Client: A phenylalanine on one helix stands out in this site on the invasion associated locus B family protein from Bradyrhizobium. The target sequence is: MKVTLSLPMTRLTLLCTVLMVLAHGSGRTETPRPDGPRPSMMNCASGVSPEQRRRCDEEAFRQVESGSQSTQLEGGWRLVRSRDPEGGSDAISAMHVVDSSESDPRLAGLSLQCGRDGIDVALIVLEPLARSERPTVALAAGGKRAEFEASVVQGGAALRLPANASKLVAGDWQSTAELSVEIATKPNAILGVVPISGLSTALSYLSQNCHVK

My starting minibinder is: MKEFSKKASLYLTAFDYKEVKKDRKKQFKKRIIKNPKKAKKYEKLLEEFKEHIVAQLKKYKKR

Folding the sequences together gives this model.
């Protein structure tokens, strides 16, 4: 009498085959053979293949990285310094990324810079907005909510708040753990959360690098 | 007062993208099971943003 033990082994075999196919999903990569670490970086002319374009974009970011430095601060803040490629003074910001688990993917983070009239406050967005837009930005911290009309800067990637937002940064936000963000955009608003614990330390370091007189 | 050139400010924005990409990669590895649609949308947004930033950098480089 042959027994039905083969049924369990058949299911086990099928599972292994499925796993091999899924692990072989890296096979779609065909083992990224390896154009090697840099074989095609020299050819970044327009009209390249999508793969070469990706490598060219990576090289462009490496050039930015070579001109930029960052220091991690308390609470996940980063102090970012970037050389002016035209020989001017270094640009300096304090940056904090969003809480990705609580935020719309389009919101990247909060950036603070030295400004003429105090700290410039900007939100970084991954979906660039048109320069003509003036989205309303609502920010809430510590149970207080404020609204601002933002301007679109940095080629659409940043929403700069008006100067009166620096009062909140210099005051109420420094005792708060989270900043709630709402950006009025179409078709739907961008909602998110930025952790801001450690803001006072970040501002102290930023201010030491500002020569605002 | 110190005003940053447009090129230097763009460098800061490009560097912010890099930091956001690093941080999100860490967090999405921990969260990919909970919200795979969000993770996929975020990857698309990062790729499109990278292309946008490169286009902006090329504008100032052609000077």
């Amino acid at each position: 009498m042959k027994v039905t033990l083969s049924l369990p082994m058949t299911r086990l075999t099928l599972l292994c085959t499925v796993l091999m196919v899924l692990a072989h999903g890296s096979g779609r990569t065909e083992t990224p053979r390896p154009d090697g670490p840099r074989p095609s970086m020299m050819n970044c002319a327009s009209g390249v293949s999508p793969e070469q374009r990706r490598r060219c974009d990576e090289e462009a970011f490496r050039q930015v990285e070579s001109g930029s430095q960052s220091t991690q601060l308390e609470g996940g803040w980063r102090l970012v310094r970037s050389r002016d490629p035209e020989g001017g003074s270094d640009a300096i910001s304090a940056m904090h990324v969003v809480d990705s688990s609580e935020s719309d993917p389009r919101l990247a983070g909060l950036s603070l810079q030295c400004g003429r009239d105090g700290i410039d406050v900007a939100l970084i967005v991954l979906e660039p907005l048109a320069r003509s837009e003036r989205p309303t930005v609502a920010l809430a911290a510590g149970g207080k909510r404020a609204e601002f009309e933002a301007s679109v800067v940095q080629g659409g990637a940043a929403l700069r708040l008006p100067a009166n937002a620096s009062k909140l940064v210099a005051g109420d936000w420094q005792s708060t753990a989270e900043l709630s963000v709402e950006i009025a955009t179409k078709p739907n608003a961008i909602l998110g959360v930025v952790p801001i614990s450690g803001l006072s330390t970040a501002l102290s370091y930023l201010s030491q690098n500002c020569h605002v007189k | 007062m110190k005003e940053f050139s447009k090129k230097a400010s763009l460098y800061l924005t490009a560097f912010d993208y890099k930091e956001v990409k690093k941080d999100r990669k860490k967090q999405f590895k921990k969260r990919i099971i909970k919200n795979p649609k969000k993770a996929k949308k975020y990857e698309k947004l990062l790729e499109e943003f990278k292309e946008h930033i490169v286009a902006q950098l090329k504008k100032y480089k052609k000077r």

Consultant: That is target F61, which lies near acidic residues and a set of strands and loops. The binder covers them with two helices. All structures and outcomes here come from a prediction model, with nothing measured.

Client: What does binder mutation V20I do?

Consultant: It is predicted to be helpful and becomes the current lead. On the binder's first helix, valine touches target A108, while isoleucine also reaches I124. The extra carbon probably fills this hydrophobic patch better.

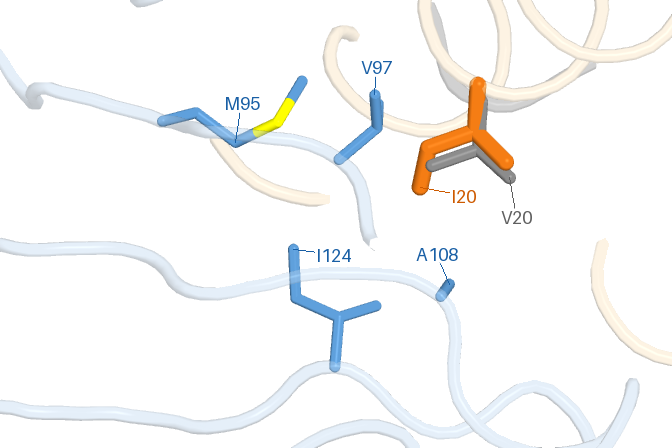
V20I near target A108 and I124, with the old side chain gray, the new one orange and target residues blue. In every panel, a dashed line is a polar contact in that particular model; the description keeps to bonds found in a majority of the models.

Client: What about K2I with K18L?

Consultant: The pair scores below the current lead and is dropped. Position 2, in the opening loop, only grazes the target either way. On the first helix, leucine 18 touches target F61 and E65 but loses lysine's salt bridge to E65, a plausible cause.

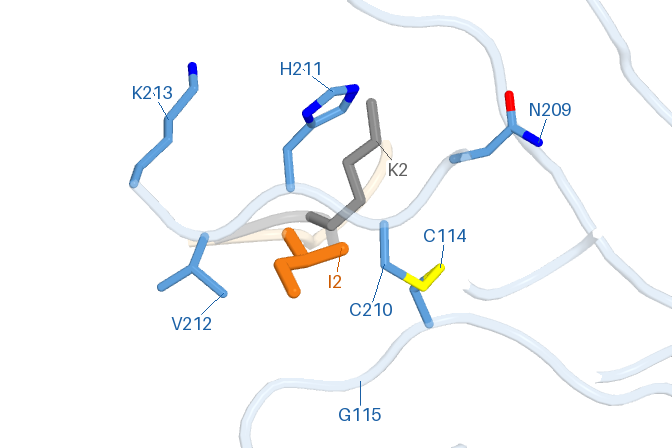
K2I near target C114, V212 and K213.

Client: And D16Q with K18R?

Consultant: This step is predicted to bind better, so both carry forward. Glutamine 16 keeps its first-helix contacts with target M95 and I124 and adds hydrogen bonds to S93 and S111. Arginine 18 bridges to both target E58 and E65 and lies against F61. Longer polar side chains seem to suit both places, though either could drive the gain.

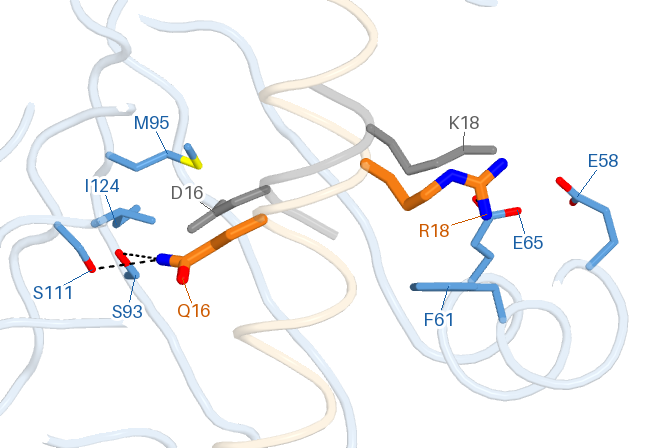
D16Q and K18R with target E58, F61, E65, S93 and S111.

Client: How do K2Y and K41L fare?

Consultant: They score level with the current lead, which stays. Tyrosine 2 gains contact with target C114 and H211. On the second helix, leucine 41 still touches target P105 and removes a positive charge near R106, with no evident net benefit.

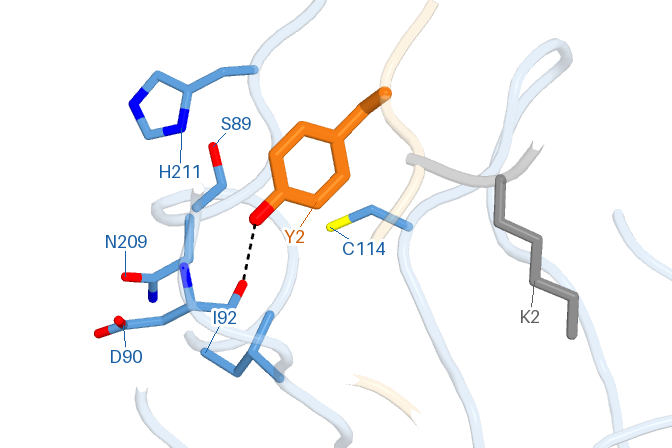
K2Y near target C114 and H211, with the old binder laid onto the new pose.

Client: What happens with R18F and F49W?

Consultant: Expect a weaker binder, so neither is kept. Phenylalanine 18 touches target F61 and E65 but forfeits the salt bridges. Tryptophan 49, on the second helix, adds a hydrogen bond to the target's V125 backbone, while binder Y42 loses its bonds to S100 and S103. Lost charge pairing may again matter, though the bulkier ring could too.

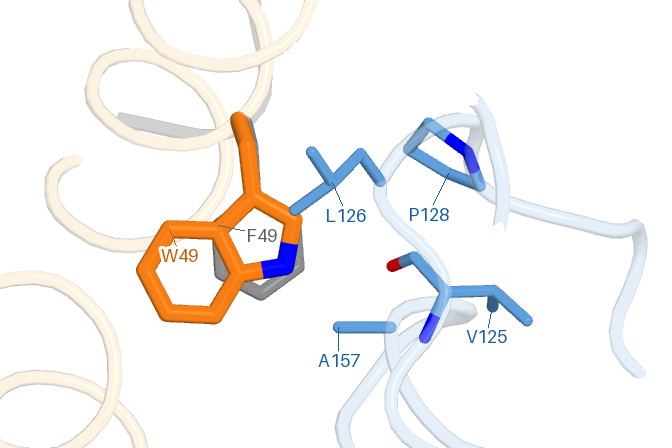
F49W among target V125, L126, P128 and A157.

Client: And E19V plus Q56R?

Consultant: That design is superior by the score and becomes the current lead. Valine 19, on the first helix, keeps contact with target M95 but gives up a hydrogen bond to S70 and a salt bridge to R78, which seem dispensable. On the second helix, glutamine 56 only brushes target G155, whereas arginine bonds to the Q154 backbone. Their contributions cannot be separated.

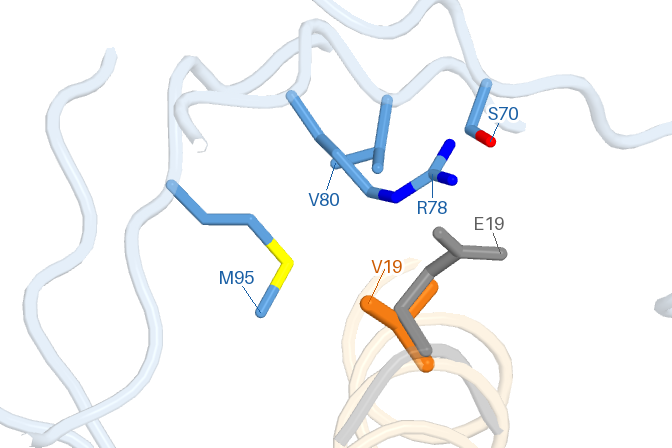
E19V near target S70, R78, V80 and M95.

Client: What about V54W with R56N?

Consultant: Together they are predicted to be harmful and are discarded. Tryptophan 54 extends the second helix's contact from target A60 to F61, but binder L57 loses V64. Asparagine 56 lacks the bond to target Q154. Crowding or shorter reach could be responsible.

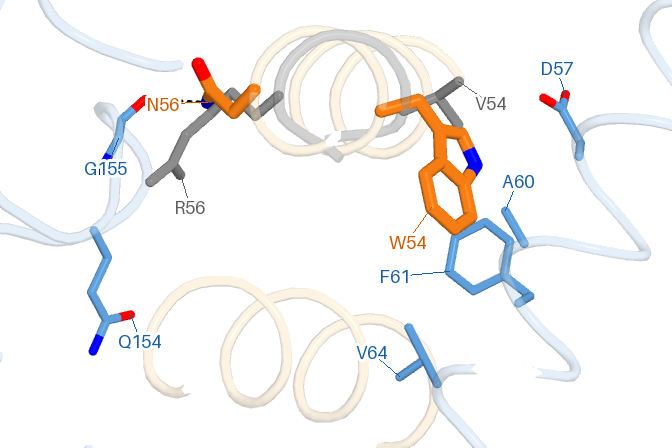
V54W and R56N near target A60, F61, Q154 and G155.

Client: How about S9E, F49M and K50G together?

Consultant: They score above the current lead, and all three carry forward. Glutamate 9, on the first helix, firms up a faint contact with target Q154. Methionine 49 retains target L126, P128 and A157 and adds E127, perhaps because a flexible chain follows that loop better. Glycine 50 surrenders a salt bridge to target D57 and most contact with F61, so its own contacts explain no gain.

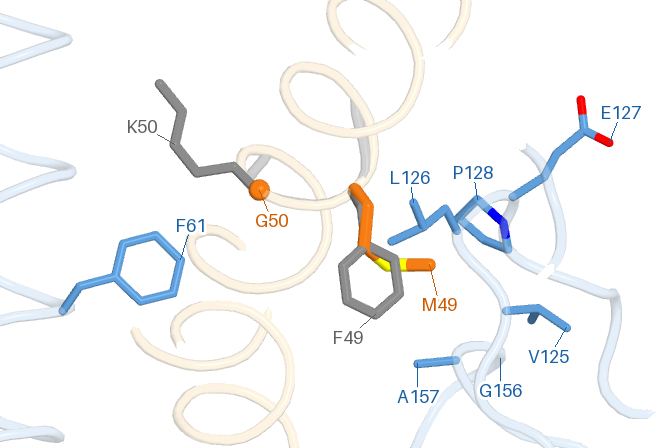
F49M and K50G near target F61, L126, E127, P128 and A157.

Client: What do Y11Q and K62R change?

Consultant: They are predicted to be harmless, but the current lead stands. On the first helix, glutamine 11 keeps target P85 while losing tyrosine's contact with V64 and the backbone bond to S82. Position 62, in the tail, has no lasting contact either way.

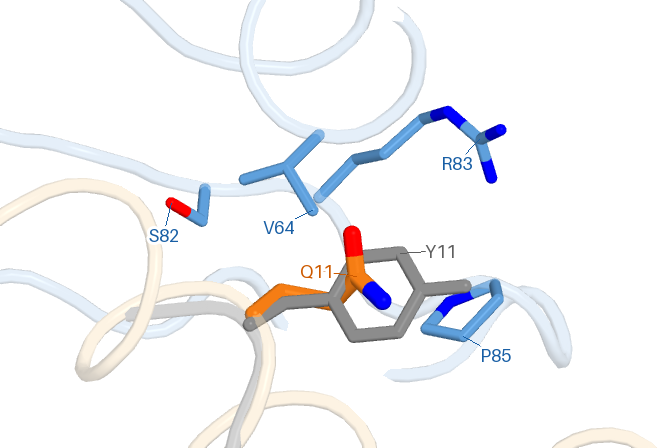
Y11Q near target V64, S82 and P85.

Client: And M1W with H52W?

Consultant: The score is about the same, and neither is adopted. At the binder's tip, tryptophan loses methionine's contact with target R116. On the second helix, tryptophan 52 touches target P128, G155 and A157 but lacks histidine's bond to the G155 backbone. Gains and losses may cancel.

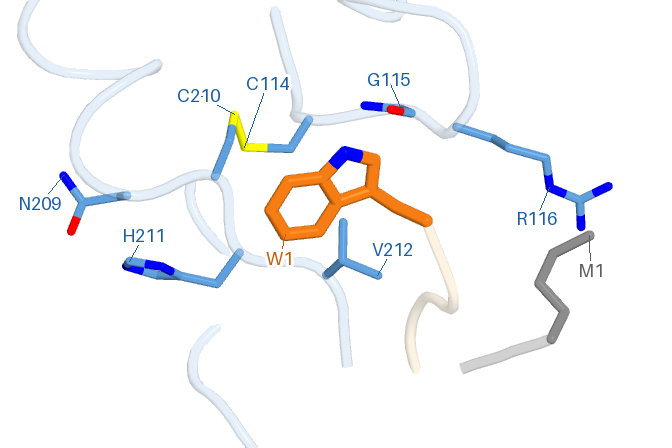
M1W near target C114 and R116, with the old binder laid onto the new pose.

Client: What comes of A14E, F15L and K61Y?

Consultant: This design is inferior by the score and is set aside. On the first helix, glutamate 14 loses target F61, and leucine 15 keeps S68 and V80 but loses E65, Q69 and S70. In the tail, tyrosine 61 trades a hydrogen bond to target Q63 for contact with A60. Binder R18 also loses its bridge to target E58. An added acid beside an acidic helix is one suspect.

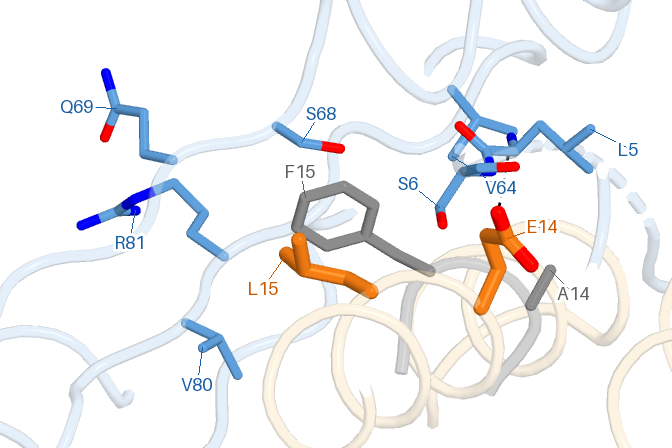
F15L and A14E near target V64, S68, Q69 and V80.

Client: What about L12F alone?

Consultant: It is expected to bind about as well, so leucine stays. The ring keeps this first-helix position against target A91 and S93, exchanging V80 for S82, Q113 and Q154. Meanwhile, binder K7 loses its salt bridge to target E86, possibly offsetting the wider contact.

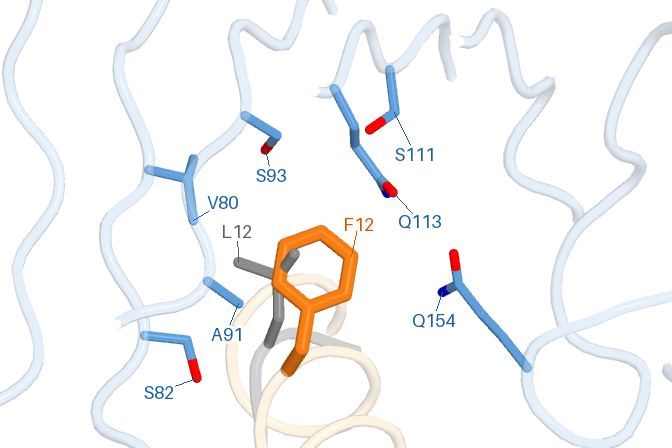
L12F among target V80, S82, A91, S93, Q113 and Q154.

Client: And A8H?

Consultant: It scores alongside the current lead without replacing it. Early in the first helix, alanine touches target D84, whereas histidine bonds to the backbone of S82, R83, D84 and A91. However, binder S5 and K7 lose their links to target D84 and E86, so one network seems to replace another.

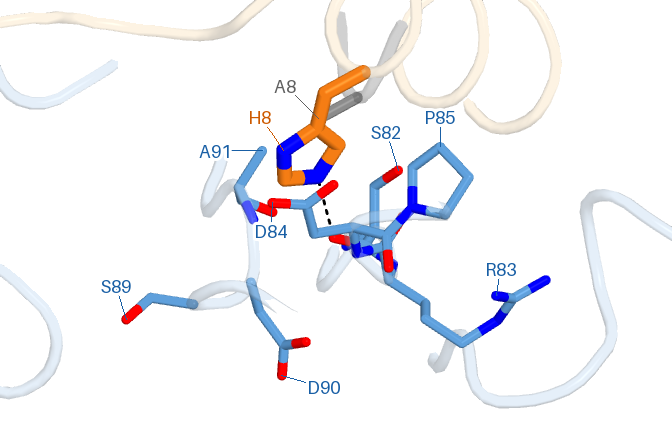
A8H beside target S82, R83, D84 and A91.

Client: How do F4L and G50L do?

Consultant: They are predicted to bind worse and are left out. In the opening loop, leucine 4 keeps target A91 but loses D90, and binder S5 and K7 lose the same links. Leucine 50 gains contact with target F61. Either the missing ring or the bulk at 50 may be the cost.

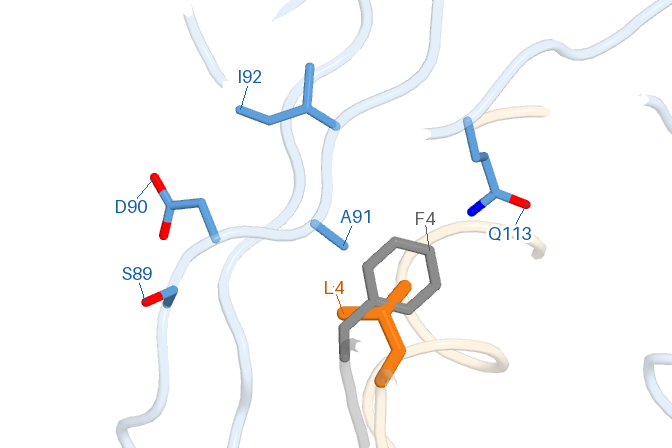
F4L near target D90 and A91.

Client: What about F15A, V54A and K62N?

Consultant: The score hardly moves, and the current lead remains. Alanine 15 gives up the ring's broad contact with target E65, S68, Q69, S70 and V80. Alanine 54 keeps target D57 but loses F61, and position 62 stays free. A new salt bridge from binder K58 to target D57 may compensate. This cautions against blaming F15L for the earlier drop.

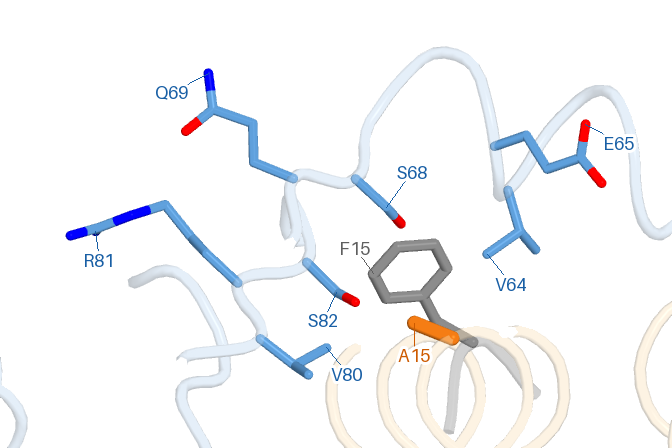
F15A near target V64, E65, S68 and V80.

Client: And R24H, K41E and G50A?

Consultant: These are predicted to be harmless, though none is kept. Histidine 24, on the first helix, loses arginine's hydrogen bonds to target S100 and L107, while binder Y42 gains one to S100. Glutamate 41 still touches target P105 but sits near the like-charged D104. Alanine 50 meets target F61, suggesting glycine is not essential.

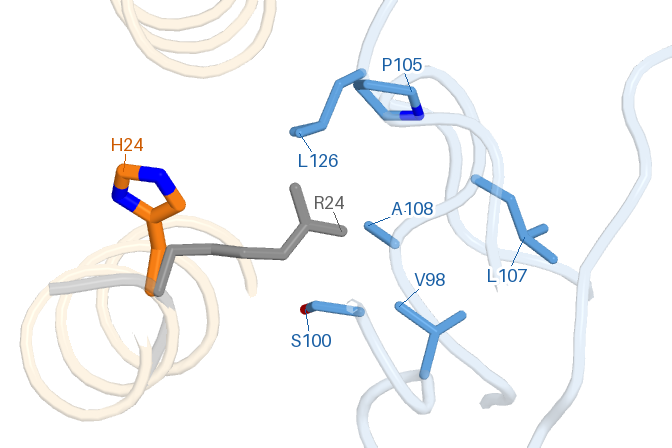
R24H near target S100, P105 and L107.

Client: Which design is best overall?

Consultant: The current lead, carrying S9E, D16Q, K18R, E19V, V20I, F49M, K50G and Q56R. It scores far above the start, with a confidently predicted interface. Its sequence is: MKEFSKKAELYLTAFQYRVIKKDRKKQFKKRIIKNPKKAKKYEKLLEEMGEHIVARLKKYKKR

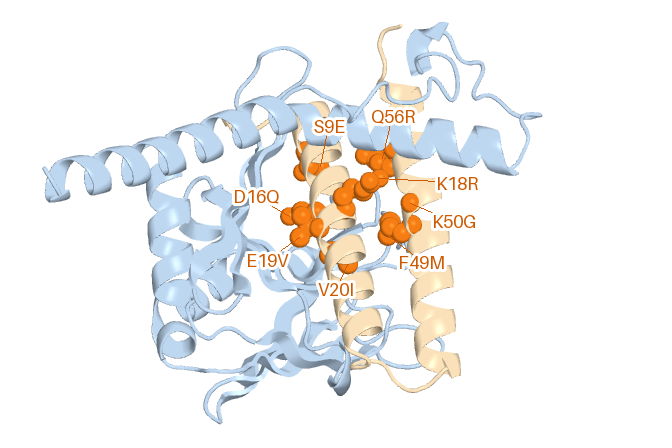
The final complex, with the target pale blue, the binder pale orange and side chains that differ from the start as orange spheres.

Client: So what does this target want?

Consultant: The predictions favor hydrophobic contact bordered by long polar side chains. Isoleucine at binder position 20, against target A108 and I124, is the only gain traced to a single mutation. The grouped steps favor glutamine 16 for target S93 and S111, arginine 18 for E58 and E65, valine 19 by M95, and methionine 49 along L126 to P128. They also favor glutamate 9 and arginine 56 near target Q154 and G155, though that arginine's hydrogen bond is absent from the final model.

The predictions argue against hydrophobic replacements at binder position 18 and, less clearly, an acid at 14, a shorter side chain at 4, or large hydrophobic additions at 49, 50 and 54. Each appears only in combination with other mutations. Larger rings at 8, 12 and 52 add contacts without a predicted gain, so contact alone is a poor guide here.